# Reshaping a nanobody against a haloarchaeal NUDIX protein

A tyrosine on a short helix, with alanines and prolines close by, was the landmark of this site on a NUDIX domain-containing protein from Haloarculaceae. The binder was a nanobody, numbered here sequentially along its chain. Every structure and every statement about binding below came from computer prediction, with nothing measured.

Target sequence: MSRIVEKACVYATRARDELLVFERPDADAGVRVPGGTVESDEPHQLAALRELEEECGVAGDRATYLGSIRRHHPRRPEIHHRHFFHAPVEERRDRWDHTVTGGGDDDGMVFRCYWLPVPAAPYALDHGFEALVHRLR

Starting nanobody: EVQLVESGGGLVQPGGSLRLSCTASGMTFSVNFMGWYRQAPGNQRELAATIVDGEFPYYADSVKGRFTISRDKNTVYLQMNSLKPEDTAVYYCHLMAFSKGRGPGEYWGQGTQVTVSS

Predicted structure:
């Protein structure tokens, strides 16, 4: 029986029209948005903002819930319950490398962060991360 | 190598019109977005308009209803009507090209100045 893993993901935007994304060092991993596993006793909204800062070095102070999806892990008996948030942010860098913090599995990796026009997100994002991008207003 | 060549900028009075064009060369055909960003002095750049393959135009709220984006093959056009002083900026042609399993390629023109002044 698959166990449910709670995930929080964030669509961080600037100027309402650009979406923050990143690429991992592995060239085949695709384009992603910040997110990760919700920690014990952690509100999902705070998890989304924490992952934004850990993975991209971007501070956010507000996140609005957009909804969730469920996705089977391709290799493990896990269902990822992904909760998506929208966070408007004030970030002036156009492209930057960020060393992941927070002590998790990705700690110390260098993520390459940049922006997509929001309409381009469904063409760029992979692995279901595009699922609720249409709900950005 | 991909190159983007813009034209059509200039000086115009408030309420006037300009038409920008941008031609892309040297690219492999795939799904791509062509469009326009703009940057006013002292501001961050912002998306003005973008279009995929001649379908589904997108406009920033600040230009919606006044600007029209269109595309013919590798050339994108921006018709700018009812221009306001707030539209004064350098306008940059932008192309984002997508490849399977990889991050998109991103390309910029050198920019063309648009000035809206009495």
């Amino acid at each position: 029986m698959s166990r449910i893993v709670e995930k929080a993901c964030v669509y961080a935007t600037r100027a309402r029209d650009e979406l923050l994304v990143f690429e991992r060092p592995d060239a085949d991993a695709g384009v992603r948005v910040p997110g990760g596993t919700v920690e014990s006793d952690e509100p999902h909204q705070l998890a989304a903002l924490r992952e934004l800062e850990e993975e991209c070095g971007v501070a956010g102070d507000r996140a609005t819930y957009l909804g969730s999806i469920r996705r089977h892990h391709p290799r493990r008996p896990e269902i990822h319950h992904r909760h998506f948030f929208h966070a408007p942010v004030e970030e002036r860098r156009d492209r930057w490398d960020h060393t992941v913090t927070g002590g998790g599995d990705d700690d110390g990796m260098v993520f390459r962060c940049y922006w997509l026009p929001v309409p381009a997100a469904p063409y760029a994002l992979d692995h279901g991360f595009e699922a609720l991008v249409h709900r950005l207003r | 190598e991909v190159q983007l060549v813009e034209s059509g900028g200039g000086l115009v009075q408030p309420g006037g019109s300009l038409r920008l064009s941008c031609t892309a060369s040297g690219m492999t055909f795939s799904v791509n977005f062509m469009g326009w960003y703009r940057q006013a002095p002292g501001n961050q750049r912002e998306l003005a308009a973008t279009i995929v393959d001649g379908e589904f135009p997108y406009y920033a709220d600040s230009v919606k209803g006044r600007f029209t984006i269109s595309r013919d093959k590798n050339t994108v056009y921006l018709q700018m009507n009812s221009l306001k002083p707030e539209d004064t900026a350098v306008y940059y042609c932008h192309l984002m090209a997508f490849s399977k399993g990889r991050g998109p390629g991103e390309y910029w023109g050198q920019g063309t100045q648009v000035t809206v002044s009495s």

The binder's CDR1 and CDR3 loops met the helix around that tyrosine, the target's Tyr123, while its framework faced the target's acidic Asp17, Glu18 and Asp94. Each step altered the parent sequence, meaning the best design up to that point.

## The acidic edge and the helix

The first step changed the binder's tyrosine 58 to arginine. This CDR2 tyrosine had hydrogen-bonded to the target's Asp17 and rested against its Pro119. In short, binding was likely much worse. No reliable complex emerged. Arginine can pair with aspartate, but it probably could not replace a flat ring against proline.

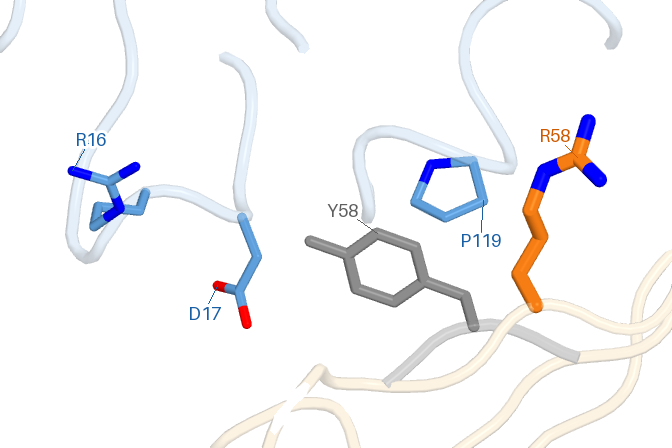
Tyrosine 58 to arginine near the target's Arg16, Asp17 and Pro119, with the old side chain gray, the new one orange and target residues blue. Throughout, dashed lines are the polar contacts of just the one model drawn; the description keeps to bonds found in a majority of the models.

Next came phenylalanine 33 to tyrosine with phenylalanine 98 to tyrosine. Both binder rings had touched the target's Ala120 and Tyr123, with Phe33 also reaching Pro119 and Phe98 reaching Ala124. The prediction classed the pair as strongly affinity-reducing. The binder's placement became uncertain, perhaps because hydroxyls are costly to bury against a nonpolar surface.

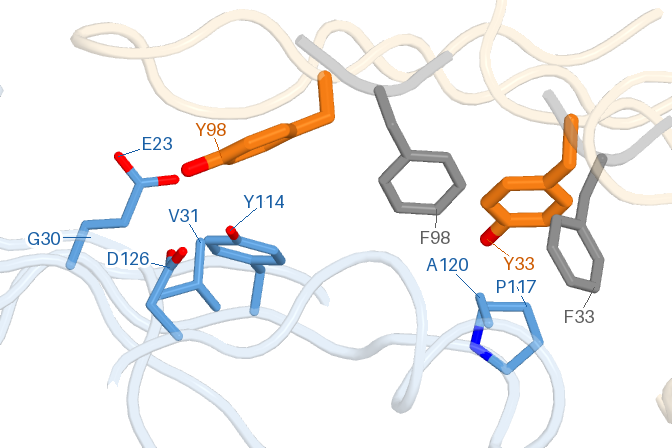
Phenylalanines 33 and 98 to tyrosine, with the target's Tyr114, Pro117 and Ala120.

Glutamate 106 to tryptophan removed a CDR3 salt bridge to the target's Arg95. This binder was expected to bind far less avidly than the parent sequence. It had no dependable docking position, and the lost charge, the added bulk or both could have been responsible.

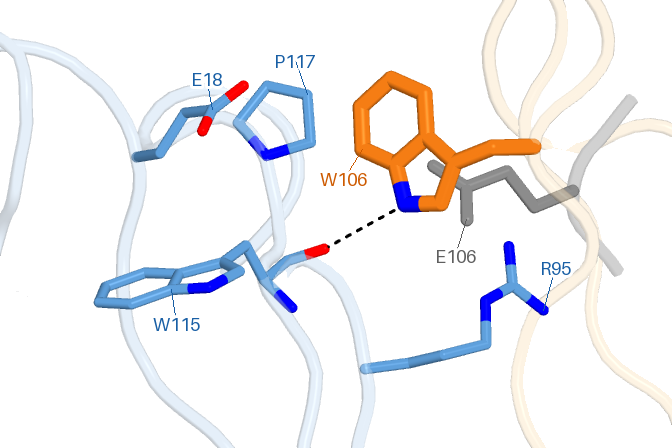
Glutamate 106 to tryptophan, with the target's Glu18, Arg95 and Trp115.

Tyrosine 58 to isoleucine again replaced the binder's link to the target's Asp17 and Pro119. Predicted binding strength was far below that of the parent sequence. No convincing pose appeared, suggesting that a greasy side chain without a ring or hydrogen-bond donor was insufficient.

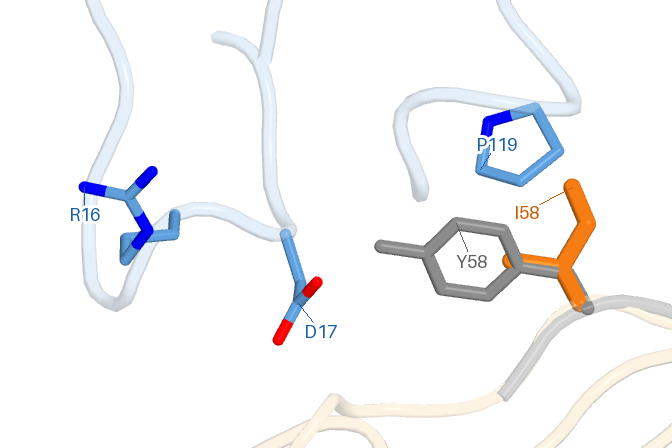
Tyrosine 58 to isoleucine, laid onto the earlier pose beside the target's Asp17 and Pro119.

Tyrosine 58 to histidine revisited those contacts, together with glycine 103 to arginine in CDR3, where the glycine had only grazed the target's Glu23, Val31 and Tyr114. The verdict was likely worse binding. His58 kept the Asp17 hydrogen bond and the Pro119 contact, as a polar ring could. Arg103 met Glu23 and Tyr114 but brought positive charge near the target's Arg95 and Arg112. Either change could have caused the decline.

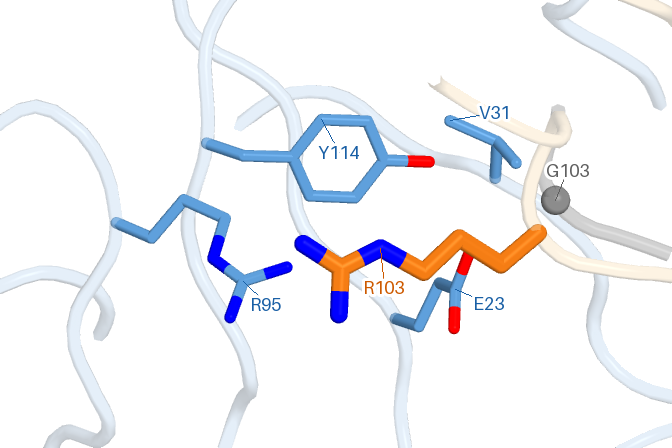
Glycine 103 to arginine, with the target's Glu23, Arg95 and Tyr114.

Phenylalanine 33 to tyrosine was then made alone, at the CDR1 contact with the target's Pro119, Ala120 and Tyr123. It was computed to be strongly affinity-reducing. One hydroxyl sufficed to leave the complex unresolved, probably because this snug, nonpolar spot could not accommodate it.

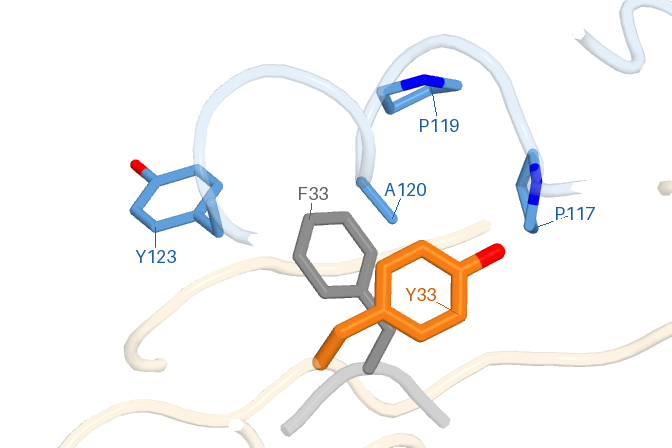
Phenylalanine 33 to tyrosine among the target's Pro119, Ala120 and Tyr123.

Phenylalanine 33 to tyrosine with phenylalanine 98 to tryptophan enlarged both binder rings lying against the target's helix. The variant was expected to bind far less avidly than the parent sequence. Again no trustworthy pose formed. Since Tyr33 did this alone, little could be learned about Trp98.

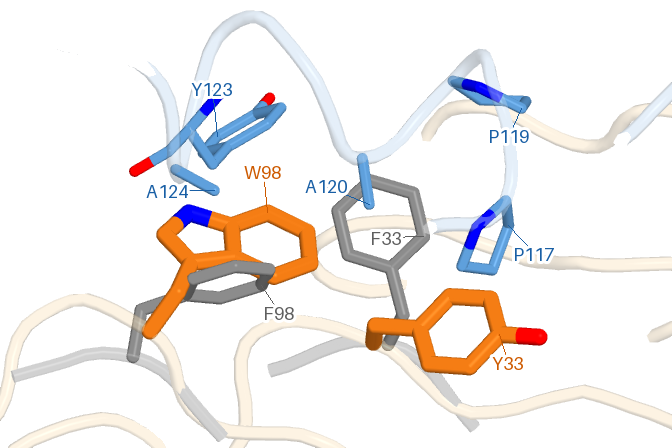
Phenylalanine 33 to tyrosine and phenylalanine 98 to tryptophan, laid onto the earlier pose near the target's Pro119, Ala120, Tyr123 and Ala124.

Phenylalanine 98 to isoleucine put a smaller, branched side chain where the ring had touched the target's Ala120, Tyr123 and Ala124. Modelled binding seemed weaker than for the parent sequence. The binder shifted, Ile98 moved to the target's Tyr114, and the binder's Phe33 lost contact with Pro119. In this sequence, the ring may have helped hold the loop on the helix.

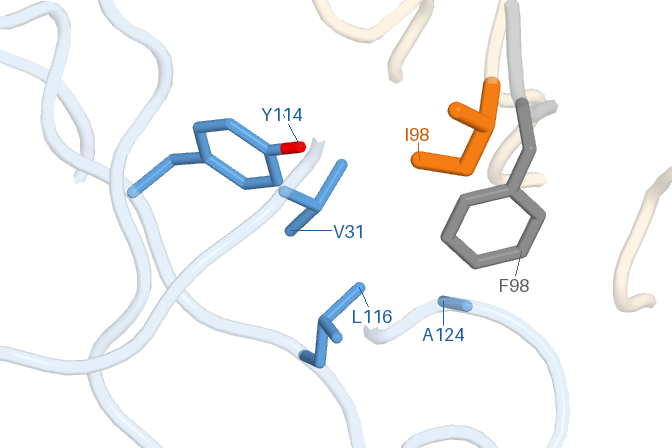
Phenylalanine 98 to isoleucine near the target's Tyr114, Leu116 and Ala124, with the old binder laid onto the new pose.

## CDR3 and the rim of the helix

Glycine 103 to tryptophan came with proline 104 to arginine. The binder's glycine had made only glancing contacts, while its proline had leaned on the target's Tyr114 and Ala124. The upshot was likely much worse binding. No credible complex was obtained. Two large side chains may have crowded the site, or the loop may have needed the proline's stiffness.

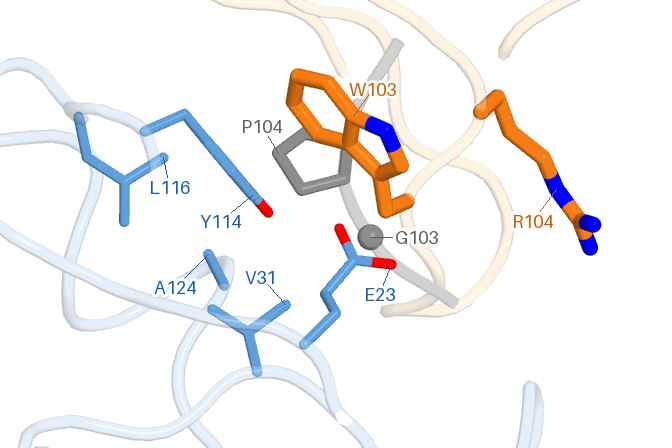
Glycine 103 to tryptophan and proline 104 to arginine, laid onto the earlier pose near the target's Glu23, Tyr114 and Ala124.

Valine 31 to phenylalanine enlarged a CDR1 residue that had touched the target's Tyr123. Its predicted class was affinity-reducing. The ring reached both Tyr123 and Ala124, but the pose shifted and the binder's Phe33 lost Pro119 and Tyr123. The extra contact apparently came at a neighbour's expense.

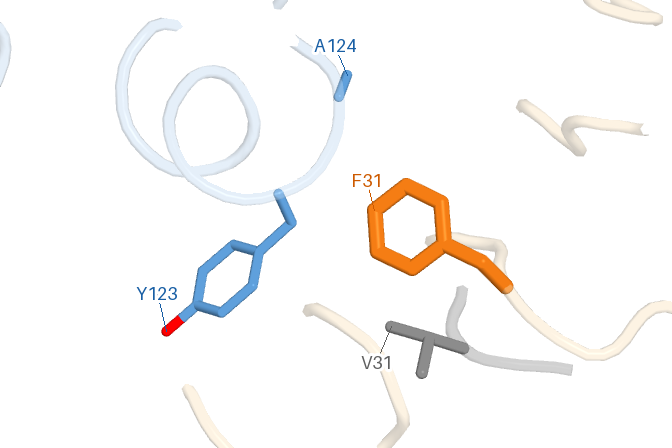
The binder's valine 31 to phenylalanine beside the target's Tyr123 and Ala124.

Glycine 103 to proline was paired with glutamate 106 to glutamine, replacing the binder's faint contact near the target's Glu23 and its salt bridge to Arg95. This binder was expected to bind far more avidly, and it became the parent sequence. Pro103 settled against the target's Glu23 and Gly30, and Gln106 hydrogen-bonded to the backbone of Trp115. Proline may have stiffened the loop, and glutamine may have suited the acidic surroundings, but their contributions were never separated.

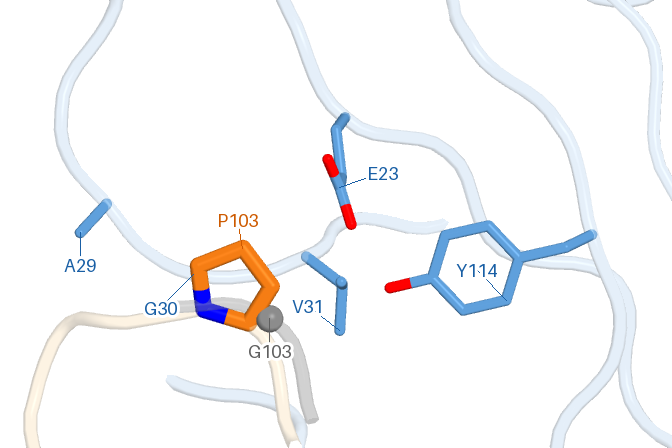
Glycine 103 to proline, with the target's Glu23, Gly30 and Tyr114.

Phenylalanine 98 to isoleucine returned in this new background, where the ring had touched the target's Tyr123 and Ala124. Predicted binding strength was higher than for the parent sequence, and the change was kept. Ile98 reached Ala120 as well, while the binder's Lys100 gained hydrogen bonds to the backbone of the target's Pro122 and Leu125. The altered loop probably seated isoleucine differently. A change that had hurt in one sequence could thus help in another.

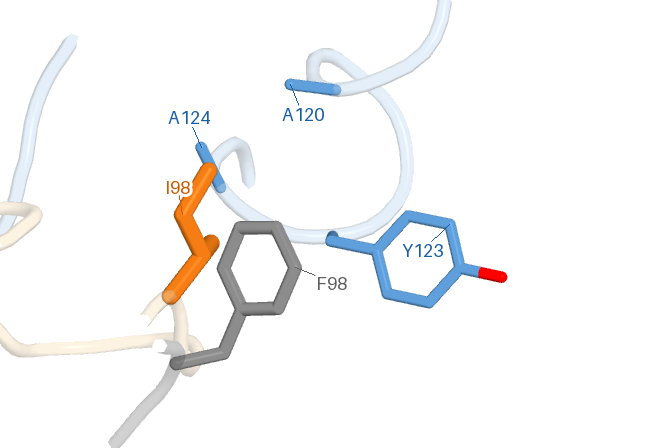
Phenylalanine 98 to isoleucine against the target's Ala120, Tyr123 and Ala124.

## CDR2 and the tip of CDR3

Glutamate 55 to aspartate accompanied arginine 102 to lysine. The binder's Glu55 had no lasting target contact, and its Arg102 only brushed the target's Gly30. In brief, binding was likely unchanged, so the parent sequence stayed. Both replacements preserved charge and remained as peripheral as the originals.

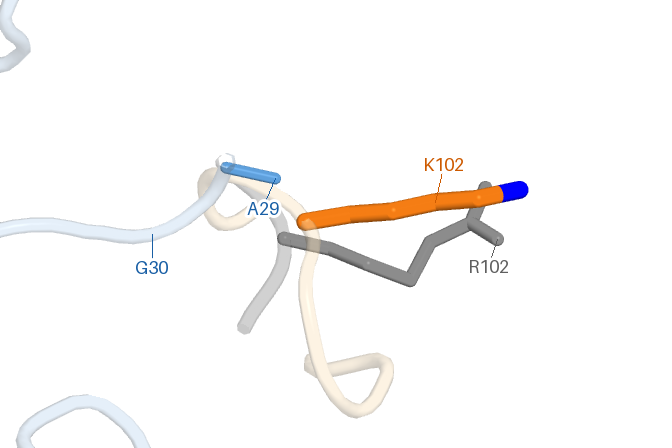
Arginine 102 to lysine near the target's Ala29 and Gly30.

Glycine 101 to asparagine altered a binder residue whose backbone had hydrogen-bonded to that of the target's Gly30. It was computed to be about affinity-neutral. Asn101 lost the bond and merely skimmed the target's Ala29 and Asp126, suggesting that the bond was dispensable or offset elsewhere.

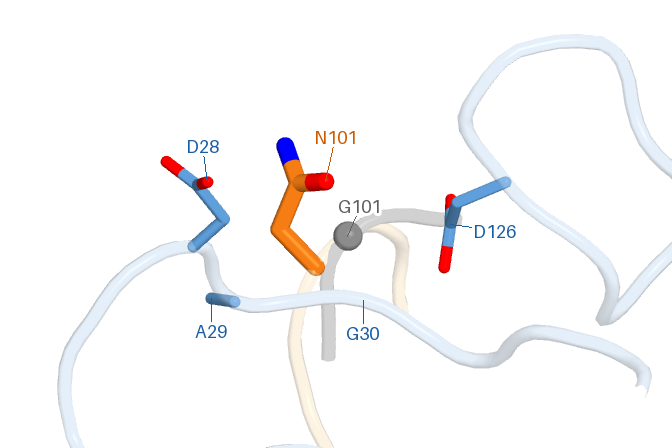
Glycine 101 to asparagine, with the target's Ala29, Gly30 and Asp126.

Glutamate 55 to aspartate, now alone, shortened a CDR2 side chain with no regular partner. The variant was expected to bind about as avidly as the parent sequence. Asp55 also stayed clear of the target. The binder's Lys100 lost its backbone hydrogen bonds, so these probably contributed little that could not be replaced.

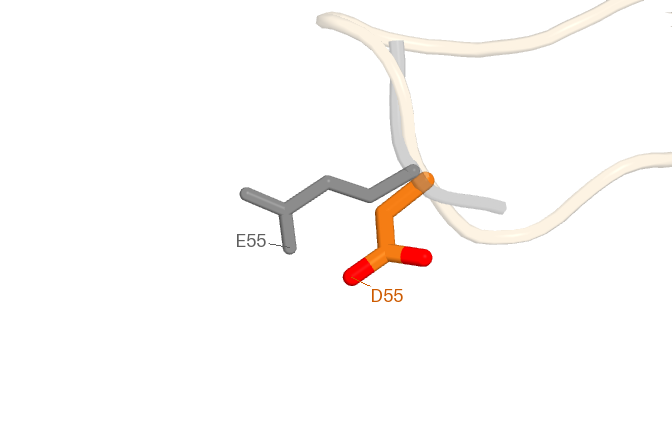
Glutamate 55 to aspartate, with no target residue close enough to draw.

Phenylalanine 56 to aspartate joined glycine 101 to asparagine. The binder's Phe56 had lacked a consistent contact, while Gly101 had bonded to the target's Gly30. Modelled binding seemed level with the parent sequence. Neither new residue engaged the target steadily, which probably explained why even swapping a ring for an acid was tolerated.

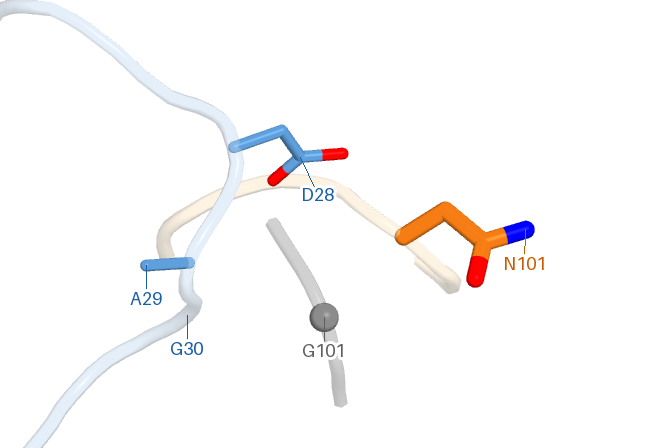
Glycine 101 to asparagine near the target's Asp28, Ala29 and Gly30.

## The body of CDR3 and its CDR1 neighbour

Isoleucine 98 to leucine came with proline 103 to methionine. The binder's isoleucine had covered the target's Ala120, Tyr123 and Ala124, and its proline had touched Glu23. The result was likely worse binding. Those contacts survived, and the binder's Lys100 even gained a salt bridge to the target's Glu130, so contacts did not explain the decline. A more flexible loop was one possibility.

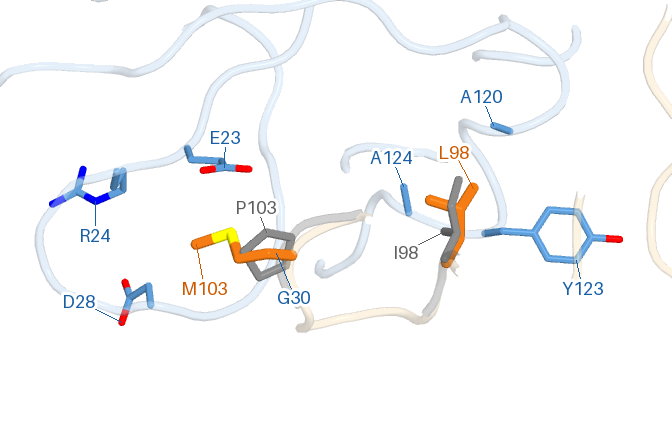
Isoleucine 98 to leucine and proline 103 to methionine, with the target's Glu23, Gly30, Ala120 and Tyr123.

Asparagine 32 to phenylalanine was combined with proline 103 to lysine. The binder's Asn32 had no stable partner, while Pro103 had rested on the target's Glu23. The prediction classed the pair as strongly affinity-reducing. Phe32 found no steady contact, and Lys103 met Glu23 and Tyr114, but the binder's Phe33 lost Pro119 and its Ile98 lost Ala124. Either change might have unsettled the fit against the helix.

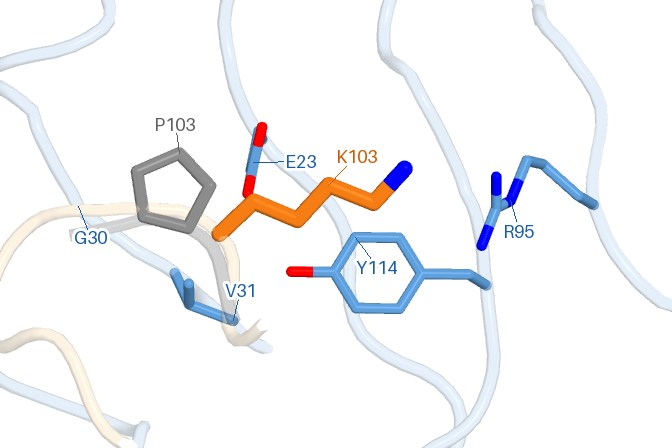
Proline 103 to lysine, with the target's Glu23, Arg95 and Tyr114.

## The whole interface

The best design carried glycine 103 to proline, glutamate 106 to glutamine and phenylalanine 98 to isoleucine. Its interface was confidently modelled, and its predicted binding was far better than that of the starting nanobody.

Final nanobody: EVQLVESGGGLVQPGGSLRLSCTASGMTFSVNFMGWYRQAPGNQRELAATIVDGEFPYYADSVKGRFTISRDKNTVYLQMNSLKPEDTAVYYCHLMAISKGRPPGQYWGQGTQVTVSS

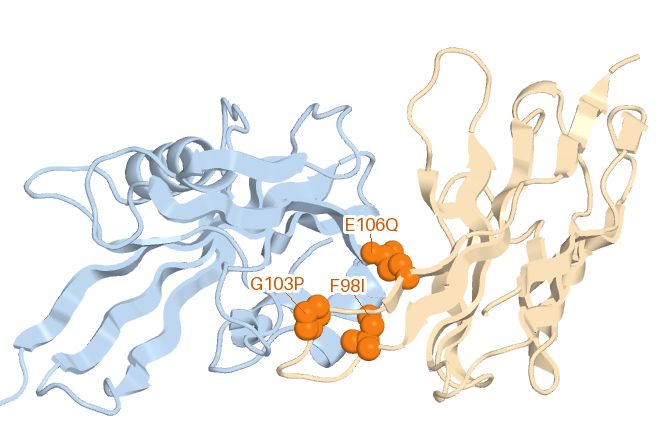
The final complex, with the target pale blue, the binder pale orange and the changed side chains as orange spheres.

The predictions favored nonpolar cover over the target's Pro119, Ala120, Tyr123 and Ala124. That meant phenylalanine at binder position 33 and, once Pro103 and Gln106 were present, isoleucine at 98. Position 58 was best served by tyrosine, which could both hydrogen-bond to the target's Asp17 and lie against Pro119. The binder's Tyr37 and Arg45 supplied polar partners for the target's Glu18 and Asp94, though neither was varied.

In CDR3, the predictions favored prolines at 103 and 104 with glutamine at 106, while binder positions 55, 56, 101 and 102 tolerated the changes tried. They argued against a hydroxyl at 33, a large ring at 31 or 106, and arginine or isoleucine at 58. Long or bulky side chains at 103 also looked best avoided, although each was tested only alongside another change.